# Design review: a minibinder against a TlpA family protein disulfide reductase

The binder covered a surface of loops, a short stretch of strand and neighbouring helices on a TlpA family protein disulfide reductase from Chloroflexota. This patch combined aromatic and aliphatic side chains with accessible backbone groups and a few charged residues.

Target sequence: MDRKGWGRWILIVAVALLGGLWIEMSRAQSGTPMIGRGARVDFLAPDFTLNNLDGDPVSLSDYQGQVVILNFWATWCPPCREEMPTLEEVYRDRVRDGLVVLGVNQMEPADRVREFLESLNLTFPVVLDTRGEVARLYRVRAYPTTYFIDRGGVIRDMVIGGPMSEALLRSKVEALLEE

Starting binder, 75 residues: MRFYLPGEDDNGKRDYVEASYDYNNEKAKKLIEEFADEFDEFYRKAKRDGLSDDEIEEIKEELKKKYLKRLEEAQ

Structure prediction before any mutation:
Amino acid sequence: MDRKGWGRWILIVAVALLGGLWIEMSRAQSGTPMIGRGARVDFLAPDFTLNNLDGDPVSLSDYQGQVVILNFWATWCPPCREEMPTLEEVYRDRVRDGLVVLGVNQMEPADRVREFLESLNLTFPVVLDTRGEVARLYRVRAYPTTYFIDRGGVIRDMVIGGPMSEALLRSKVEALLEE
Amino acid sequence: MRFYLPGEDDNGKRDYVEASYDYNNEKAKKLIEEFADEFDEFYRKAKRDGLSDDEIEEIKEELKKKYLKRLEEAQ
Repeated sequence: MDRKGWGRWILIVAVALLGGLWIEMSRAQSGTPMIGRGARVDFLAPDFTLNNLDGDPVSLSDYQGQVVILNFWATWCPPCREEMPTLEEVYRDRVRDGLVVLGVNQMEPADRVREFLESLNLTFPVVLDTRGEVARLYRVRAYPTTYFIDRGGVIRDMVIGGPMSEALLRSKVEALLEE
Repeated sequence: MRFYLPGEDDNGKRDYVEASYDYNNEKAKKLIEEFADEFDEFYRKAKRDGLSDDEIEEIKEELKKKYLKRLEEAQ
């Protein structure tokens, strides 16, 4: 075979290999199972809309593409209060990496919640579940309860109770941010 | 880990149950969910049947003892 024949043959083989790789990568993506929706690990997190402290509607889906720590809490819950400074620290450290902490307050009025957040210098977003509808949707029956939601909106972990240690919280967050 | 199970009474007071568990223990997590389910059912029945506050507290303490013992044994 002359040098022109070898060059063309190498190019043909390279194009065939790249085409084969592209097909294999496409097949893997198209073969992805449909993920169920529900308040369960490995399920798409149920969407909801609640008002924030200013009365503006906030939906969970507004955070699509970010890792979401969904934290169900109340001011009367001592382990909730004990972990909130740690949640704030991790939020501030990783918000620019695509992390959000979304606090879902259980059936408390906005003025009480605002005063509480200000007293602890908490800045992560909080929404008001004044009728307990989102807690029921998420089957939350113990406080705190925290869901860890990946960038695709899938629940990857759930922790019942607290206070969560910084090491635990950072470990779960780091795993999701690197996906 | 510590957690609170919220409750209601006719006066709007919140009713809390505190228990401790190892969050890495899957058996303990399942027991906490069972406890929450039984506690919710108890409150619905108590409200429907018009139990007194003293009757509610007595049964609640028995439920706590039952599940705290099971939770300790699971860990």

The binder's first strand formed backbone hydrogen bonds with target Gly162 and Tyr143. Its second strand reached target Trp76 and Ile160, and its first helix met target Arg141. All structures and binding outcomes described here were computed, and none was measured. Each candidate was made by mutating the reference, meaning the best binder so far, and was then compared with it.

## Y4L + D37E

Binder Tyr4 lay against target Trp76, Pro78 and Pro79 and shared a backbone hydrogen bond with Tyr143, while binder Asp37 formed a salt bridge with target Arg141. With Y4L + D37E, the candidate ranked lower. It could not be placed reliably on the target, so its contacts offered no explanation and neither mutation could be singled out.

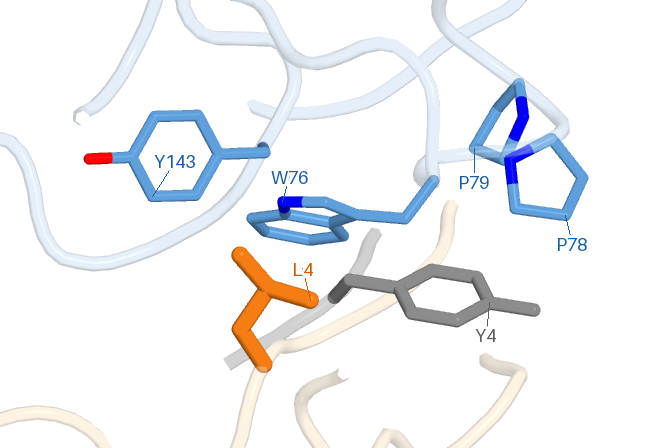
Y4L overlaid on the earlier pose, with the old side chain gray, the new one orange, and target Trp76, Pro78, Pro79 and Tyr143 blue. Here and below, any dashes link polar atoms that lie close in one sampled model; the text counts only contacts that most of the models share.

## Y16S + Y21R

This pair replaced two tyrosines in the binder's second strand: Tyr16 rested on target Trp76, and Tyr21 touched target Ile160 and hydrogen-bonded to its backbone. Predicted affinity decreased. The binding geometry was uncertain, although removing two rings from nonpolar partners was a plausible cost.

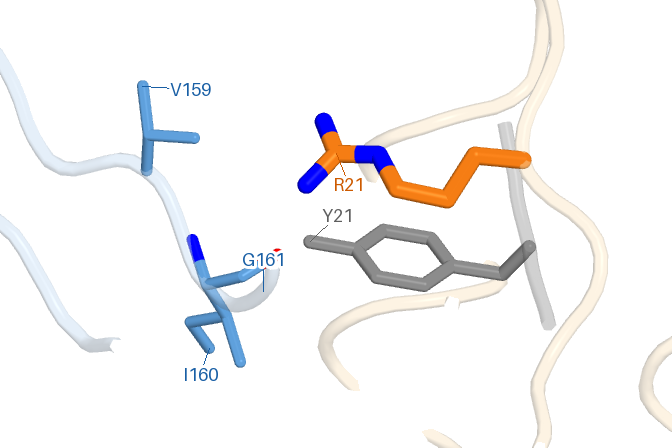
Y21R overlaid on the earlier pose, beside target Val159, Ile160 and Gly161.

## E8R + I32R

Arginine replaced binder Glu8 and Ile32, which only grazed target Met107 and Ile160, respectively. The candidate was inferior by the score. No dependable pose emerged, and such marginal original contacts did not explain the loss.

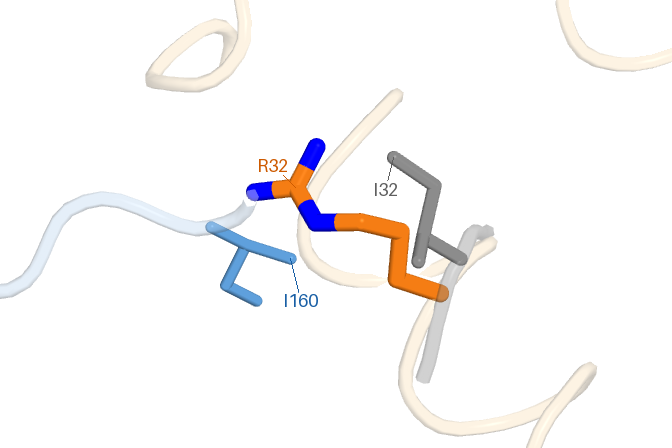
I32R overlaid on the earlier pose, near target Ile160.

## Y23M

Tyr23, in a binder loop, leaned on target Leu168. Changing it to methionine left the ranking about the same, and the starting design remained the reference. Met23 reached target Val159 as well as Leu168, suggesting that a flexible nonpolar chain could stand in for the ring.

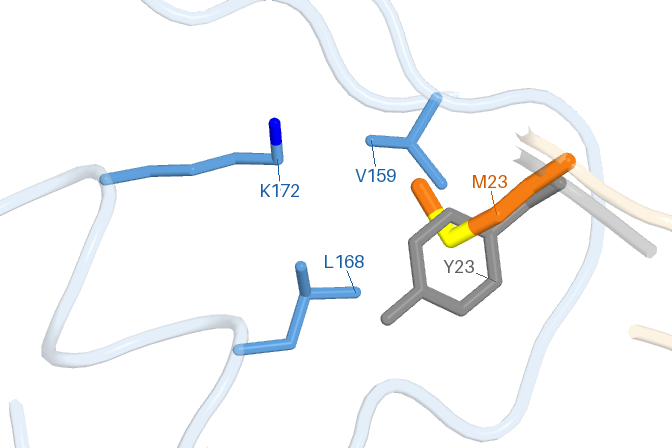
Y23M with target Val159, Leu168 and Lys172.

## Y23F

Y23F removed only the hydroxyl from the binder ring beside target Leu168. Predicted affinity was essentially unchanged, and the mutation was not kept. Phe23 contacted target Val159, Met164 and Leu168. Elsewhere, binder Lys29 gained a salt bridge to target Asp157, while contacts from binder Leu5 to target Ala142 and binder Pro6 to target Tyr143 lapsed. The hydroxyl appeared dispensable.

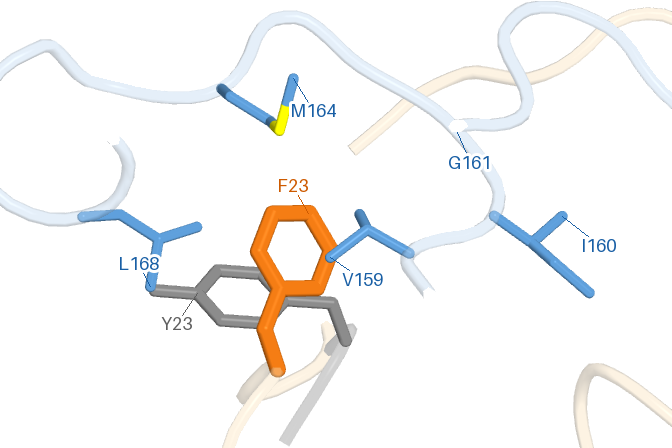
Y23F among target Val159, Ile160, Met164 and Leu168.

## Y4D

Y4D put a small acidic side chain where binder Tyr4 had covered target Trp76, Pro78 and Pro79. The candidate ranked about level with the reference, which was retained. Asp4 still touched target Trp76 and kept the backbone bond to Tyr143. Among other shifts, binder Arg2 lost its salt bridge to target Glu82 and binder Lys29 gained one to target Asp157. A large ring seemed unnecessary at position 4.

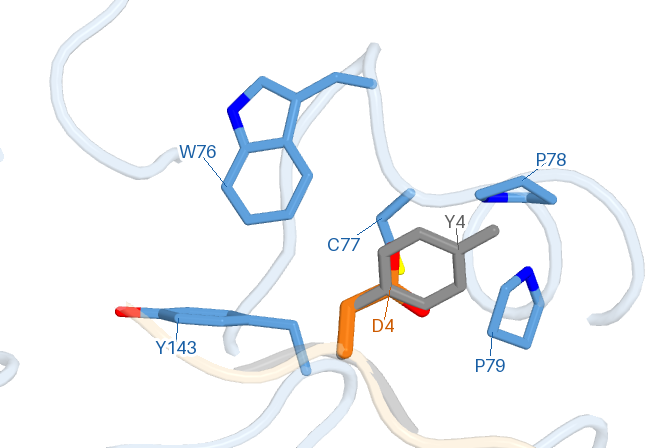
Y4D with target Trp76, Cys77, Pro78, Pro79 and Tyr143.

## P6V + A36W

Binder Pro6, in the first strand, touched target Arg141 and Tyr143, and binder Ala36, in the first helix, also met Arg141. P6V + A36W was predicted to stabilize the complex and became the reference.

Val6 kept those contacts and added a backbone hydrogen bond to target Arg141, probably because valine has the amide hydrogen that proline lacks. Trp36 lay against target Arg141, Ala142 and Ile160 and hydrogen-bonded to the backbone of Arg139, although binder Asp37 lost its salt bridge. Either mutation, or both, could have supplied the gain.

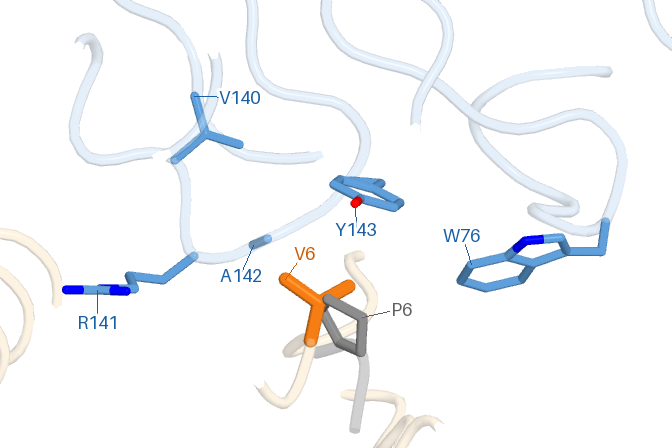
P6V with target Trp76, Val140, Arg141, Ala142 and Tyr143.

## F3P + Y16F

Binder Phe3 contacted target Ala142 and Ile160, and binder Tyr16 contacted target Trp76. The candidate carrying F3P + Y16F ranked far worse. Its placement was unresolved. Proline may have distorted the first strand between two residues that bonded to the target's backbone, but the effect of Y16F was not isolated.

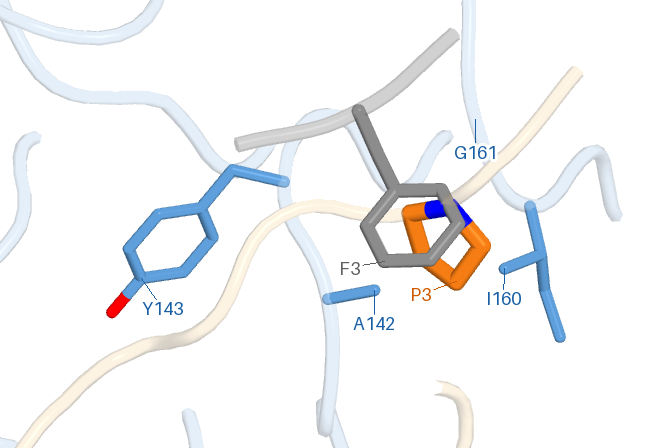
F3P with target Ala142, Tyr143, Ile160 and Gly161.

## F3V

F3V exchanged the same binder ring, next to target Ala142 and Ile160, for a small branched side chain. Predicted affinity increased greatly, and the mutation was carried forward.

Val3 retained both partners. Binder Glu8 gained a salt bridge with target Arg136, while binder Trp36 lost its bond to target Arg139. Valine favors strand geometry, and its smaller size may have let the strand settle more comfortably against the target.

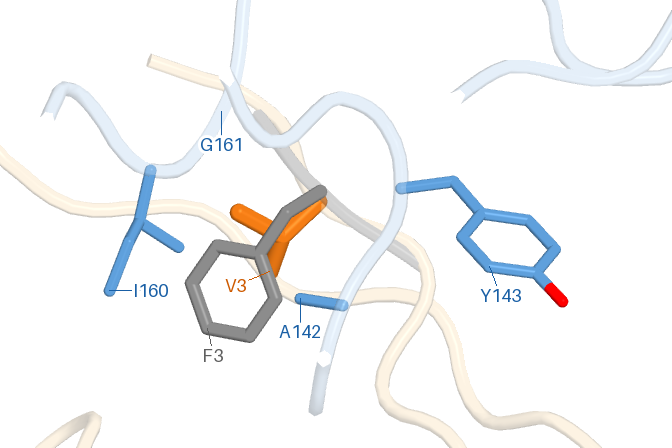
F3V with target Ala142, Tyr143, Ile160 and Gly161.

## Y4V + Y21L

Valine replaced binder Tyr4, which covered target Trp76, Pro78 and Pro79, and leucine replaced binder Tyr21, which bonded to the backbone of target Ile160. By the score, this candidate was far inferior. Val4 touched target Trp76, Cys77 and Pro79 and kept its backbone bond. Leu21 still met Ile160 but had no hydroxyl to bond with it, a possible cause that this pair alone could not establish.

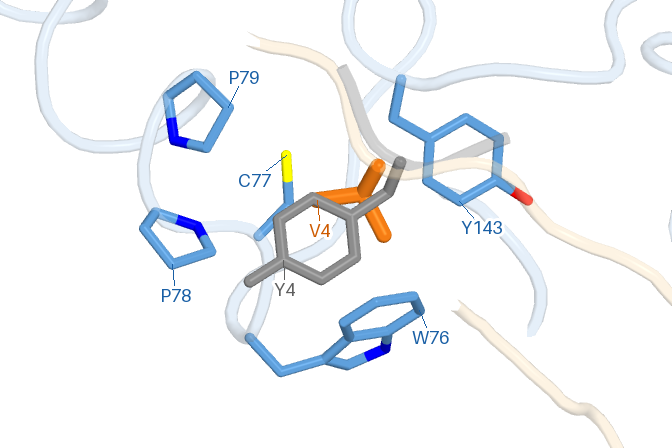
Y4V with target Trp76, Cys77, Pro78, Pro79 and Tyr143.

## R2E + R14E

These mutations reversed two binder charges. Arg2 had formed a salt bridge with target Glu82, while Arg14 had touched target Met107 and hydrogen-bonded to Gln106, Tyr143 and the backbone of Gly132. The pair was predicted to destabilize the complex. Glu2 kept its backbone bond to target Gly162 but sat near the like charge of Glu82, and Glu14 retained only the Met107 contact. Repulsion and lost hydrogen bonds could both have contributed.

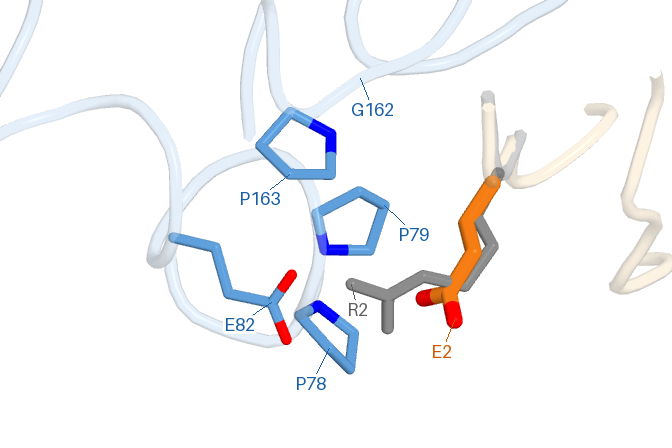
R2E with target Pro79, Glu82 and Gly162.

## Y23E

In this reference, binder Tyr23 rested against target Val159 and Leu168. Glutamate at that position ranked lower. It made no lasting contact with the target. Since methionine and phenylalanine had been tolerated earlier, the likely problem was a charged group facing a nonpolar patch.

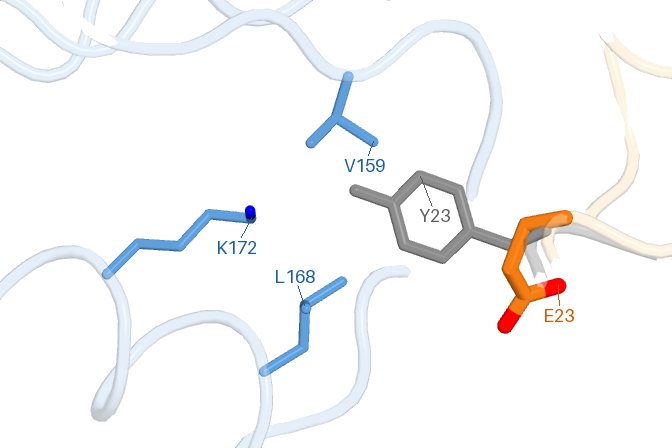
Y23E with target Val159, Leu168 and Lys172.

## R14S + Y21I

Both replaced binder residues made side-chain hydrogen bonds, Arg14 to target Gln106, Tyr143 and Gly132, and Tyr21 to target Ile160. With R14S + Y21I, predicted affinity decreased sharply. Ser14 merely brushed target Met107, and Ile21 touched Ile160 without bonding to it. Binder Trp36 also lost contact with target Arg141. Nonpolar contact apparently could not make up for the missing hydrogen bonds, though each mutation's share was unknown.

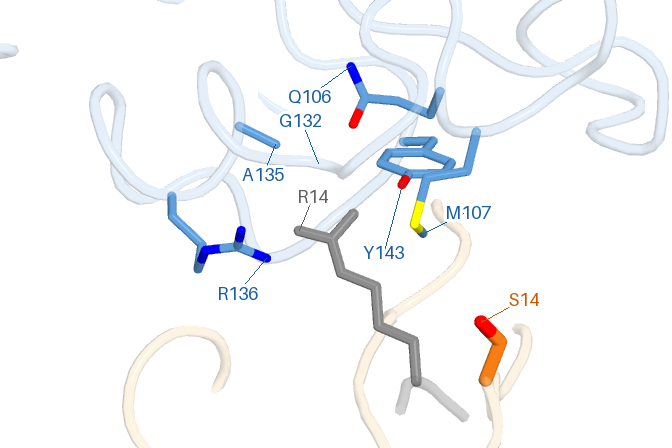
R14S with target Gln106, Met107, Gly132 and Tyr143.

## L5I

Binder Leu5 made only glancing contact with target Arg141 and Ala142. Its isomer isoleucine ranked far lower. Ile5 was just as peripheral, but the salt bridge between binder Glu8 and target Arg136 disappeared. The local contacts did not account for so large a loss, and an indirect effect on the strand was possible.

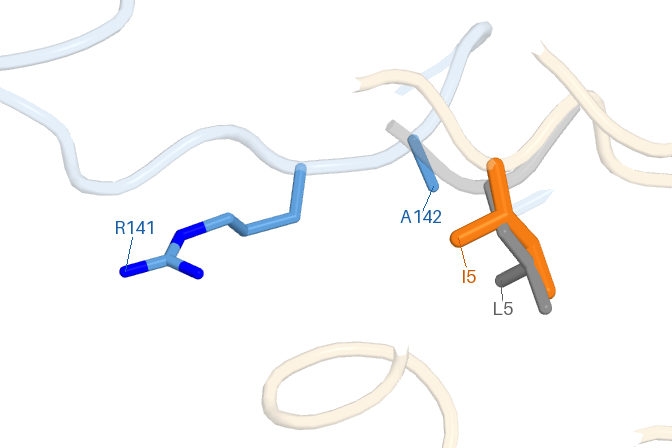
L5I beside target Arg141 and Ala142.

## R2M + L5F

Methionine replaced binder Arg2, the partner of target Glu82, and phenylalanine replaced binder Leu5, at the fringe of target Arg141 and Ala142. Together they were predicted to destabilize the complex severely. Met2 kept the backbone bond but lost the salt bridge, and Phe5 settled against Ala142. Binder Trp36 gained contacts with target Val140 and Met158. Because the earlier candidate with a reversed charge at position 2 had suffered less, the change at position 5 may have shared the blame.

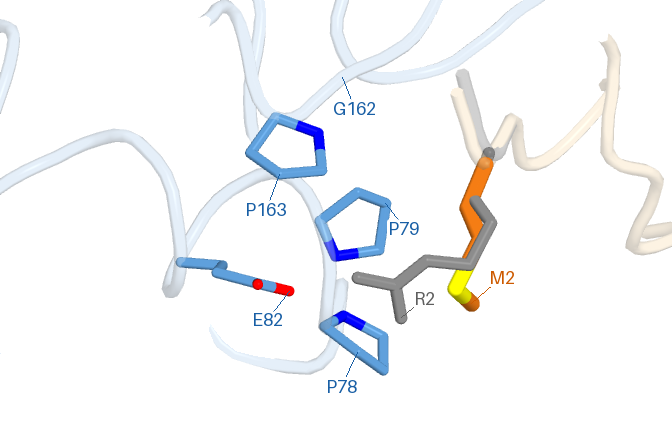
R2M with target Pro79, Glu82 and Gly162.

## V6P + D40E

Binder Val6 bonded to the backbone of target Arg141 and touched Arg141, Ala142 and Tyr143, whereas binder Asp40 had no persistent target partner. V6P + D40E ranked far worse. The model gave no trustworthy pose, but restoring proline removed an amide hydrogen and probably the backbone bond with it.

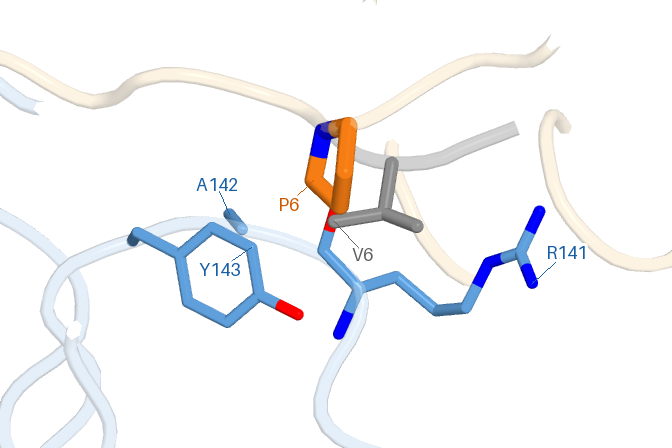
V6P with target Arg141, Ala142 and Tyr143.

## Y4V + D40H

Valine again replaced binder Tyr4 over target Trp76, Pro78 and Pro79, this time with histidine replacing Asp40, a binder helix residue without a regular target contact. The candidate ranked higher and became the reference.

Val4 contacted target Trp76, Cys77 and Pro79 and held the backbone bond to Tyr143, while His40 found no stable partner. Valine's strand preference may have helped, although an indirect contribution from D40H could not be excluded. The contrast with Y4V + Y21L, made from the same reference, pointed to Y21L as the likely source of that earlier loss.

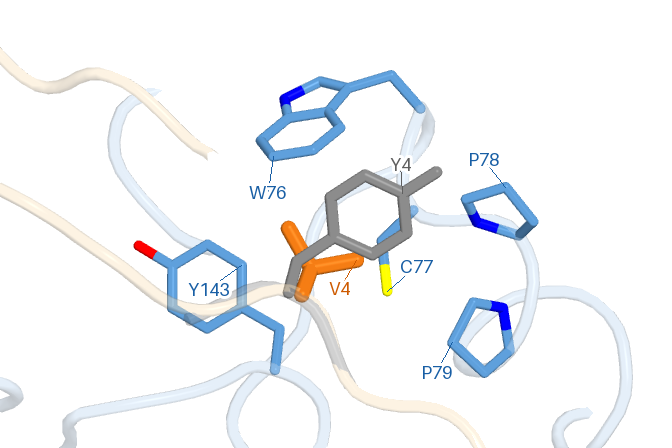
Y4V beside target Trp76, Cys77, Pro78, Pro79 and Tyr143.

## V6W + W36K

Binder Val6 lay along target Arg141, Ala142 and Tyr143, and binder Trp36 touched Arg141 and bonded to its backbone. V6W + W36K left predicted affinity about the same and was not adopted. Trp6 kept its backbone bond, reached target Val140 and hydrogen-bonded to Tyr143. Lys36 touched Arg141 without a hydrogen bond. Gains at one position may have offset losses at the other.

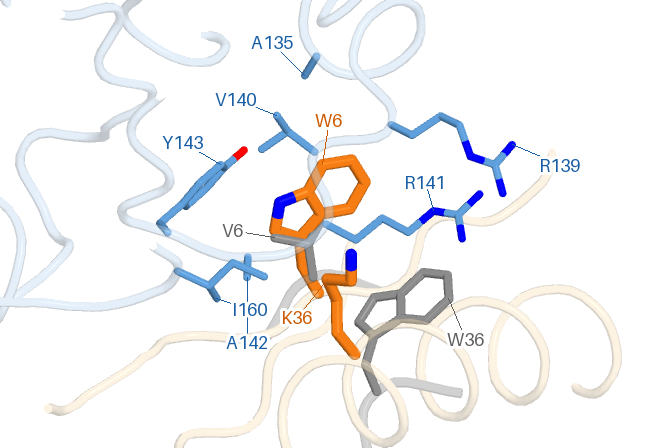
V6W + W36K with target Val140, Arg141, Ala142, Tyr143 and Ile160.

## F3V + Y4V + P6V + A36W + D40H

The best design overall carried these five mutations. It ranked far better than the starting binder, and its interface was predicted with confidence.

Final sequence: MRVVLVGEDDNGKRDYVEASYDYNNEKAKKLIEEFWDEFHEFYRKAKRDGLSDDEIEEIKEELKKKYLKRLEEAQ

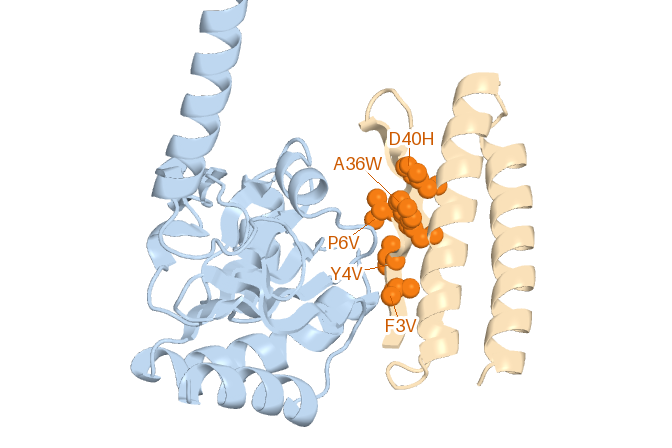
The whole final complex, with the target pale blue, the binder pale orange and the side chains that differ from the start as orange spheres.

## What the predictions favored on this target

The predictions favored a binder strand held by backbone hydrogen bonds from positions 2, 4 and 6 to target Gly162, Tyr143 and Arg141, respectively. Valine at binder position 3, against target Ala142 and Ile160, was the only gain traced to a single mutation. Valine also suited positions 4 and 6, although both accepted other side chains in candidates that preserved the backbone bonds.

Around that strand, the favored binder paired Arg2 with target Glu82, Glu8 with target Arg136, and Asp37 with target Arg141. It kept hydrogen-bonding side chains at Arg14, for target Gln106 and Tyr143, and at Tyr21, for the backbone of target Ile160. Binder Tyr16 and Trp36 set rings against target Trp76 and Arg141, respectively. Support for these choices came from modelled contacts and paired mutations. Single mutations gave clearer support for a largely nonpolar residue at binder position 23, facing target Val159 and Leu168, and for leucine over isoleucine at position 5.

The predictions argued against glutamate at binder position 23 and, less directly, against proline at 3 or 6, removing the arginines at 2 and 14, and replacing Tyr21 with an aliphatic side chain.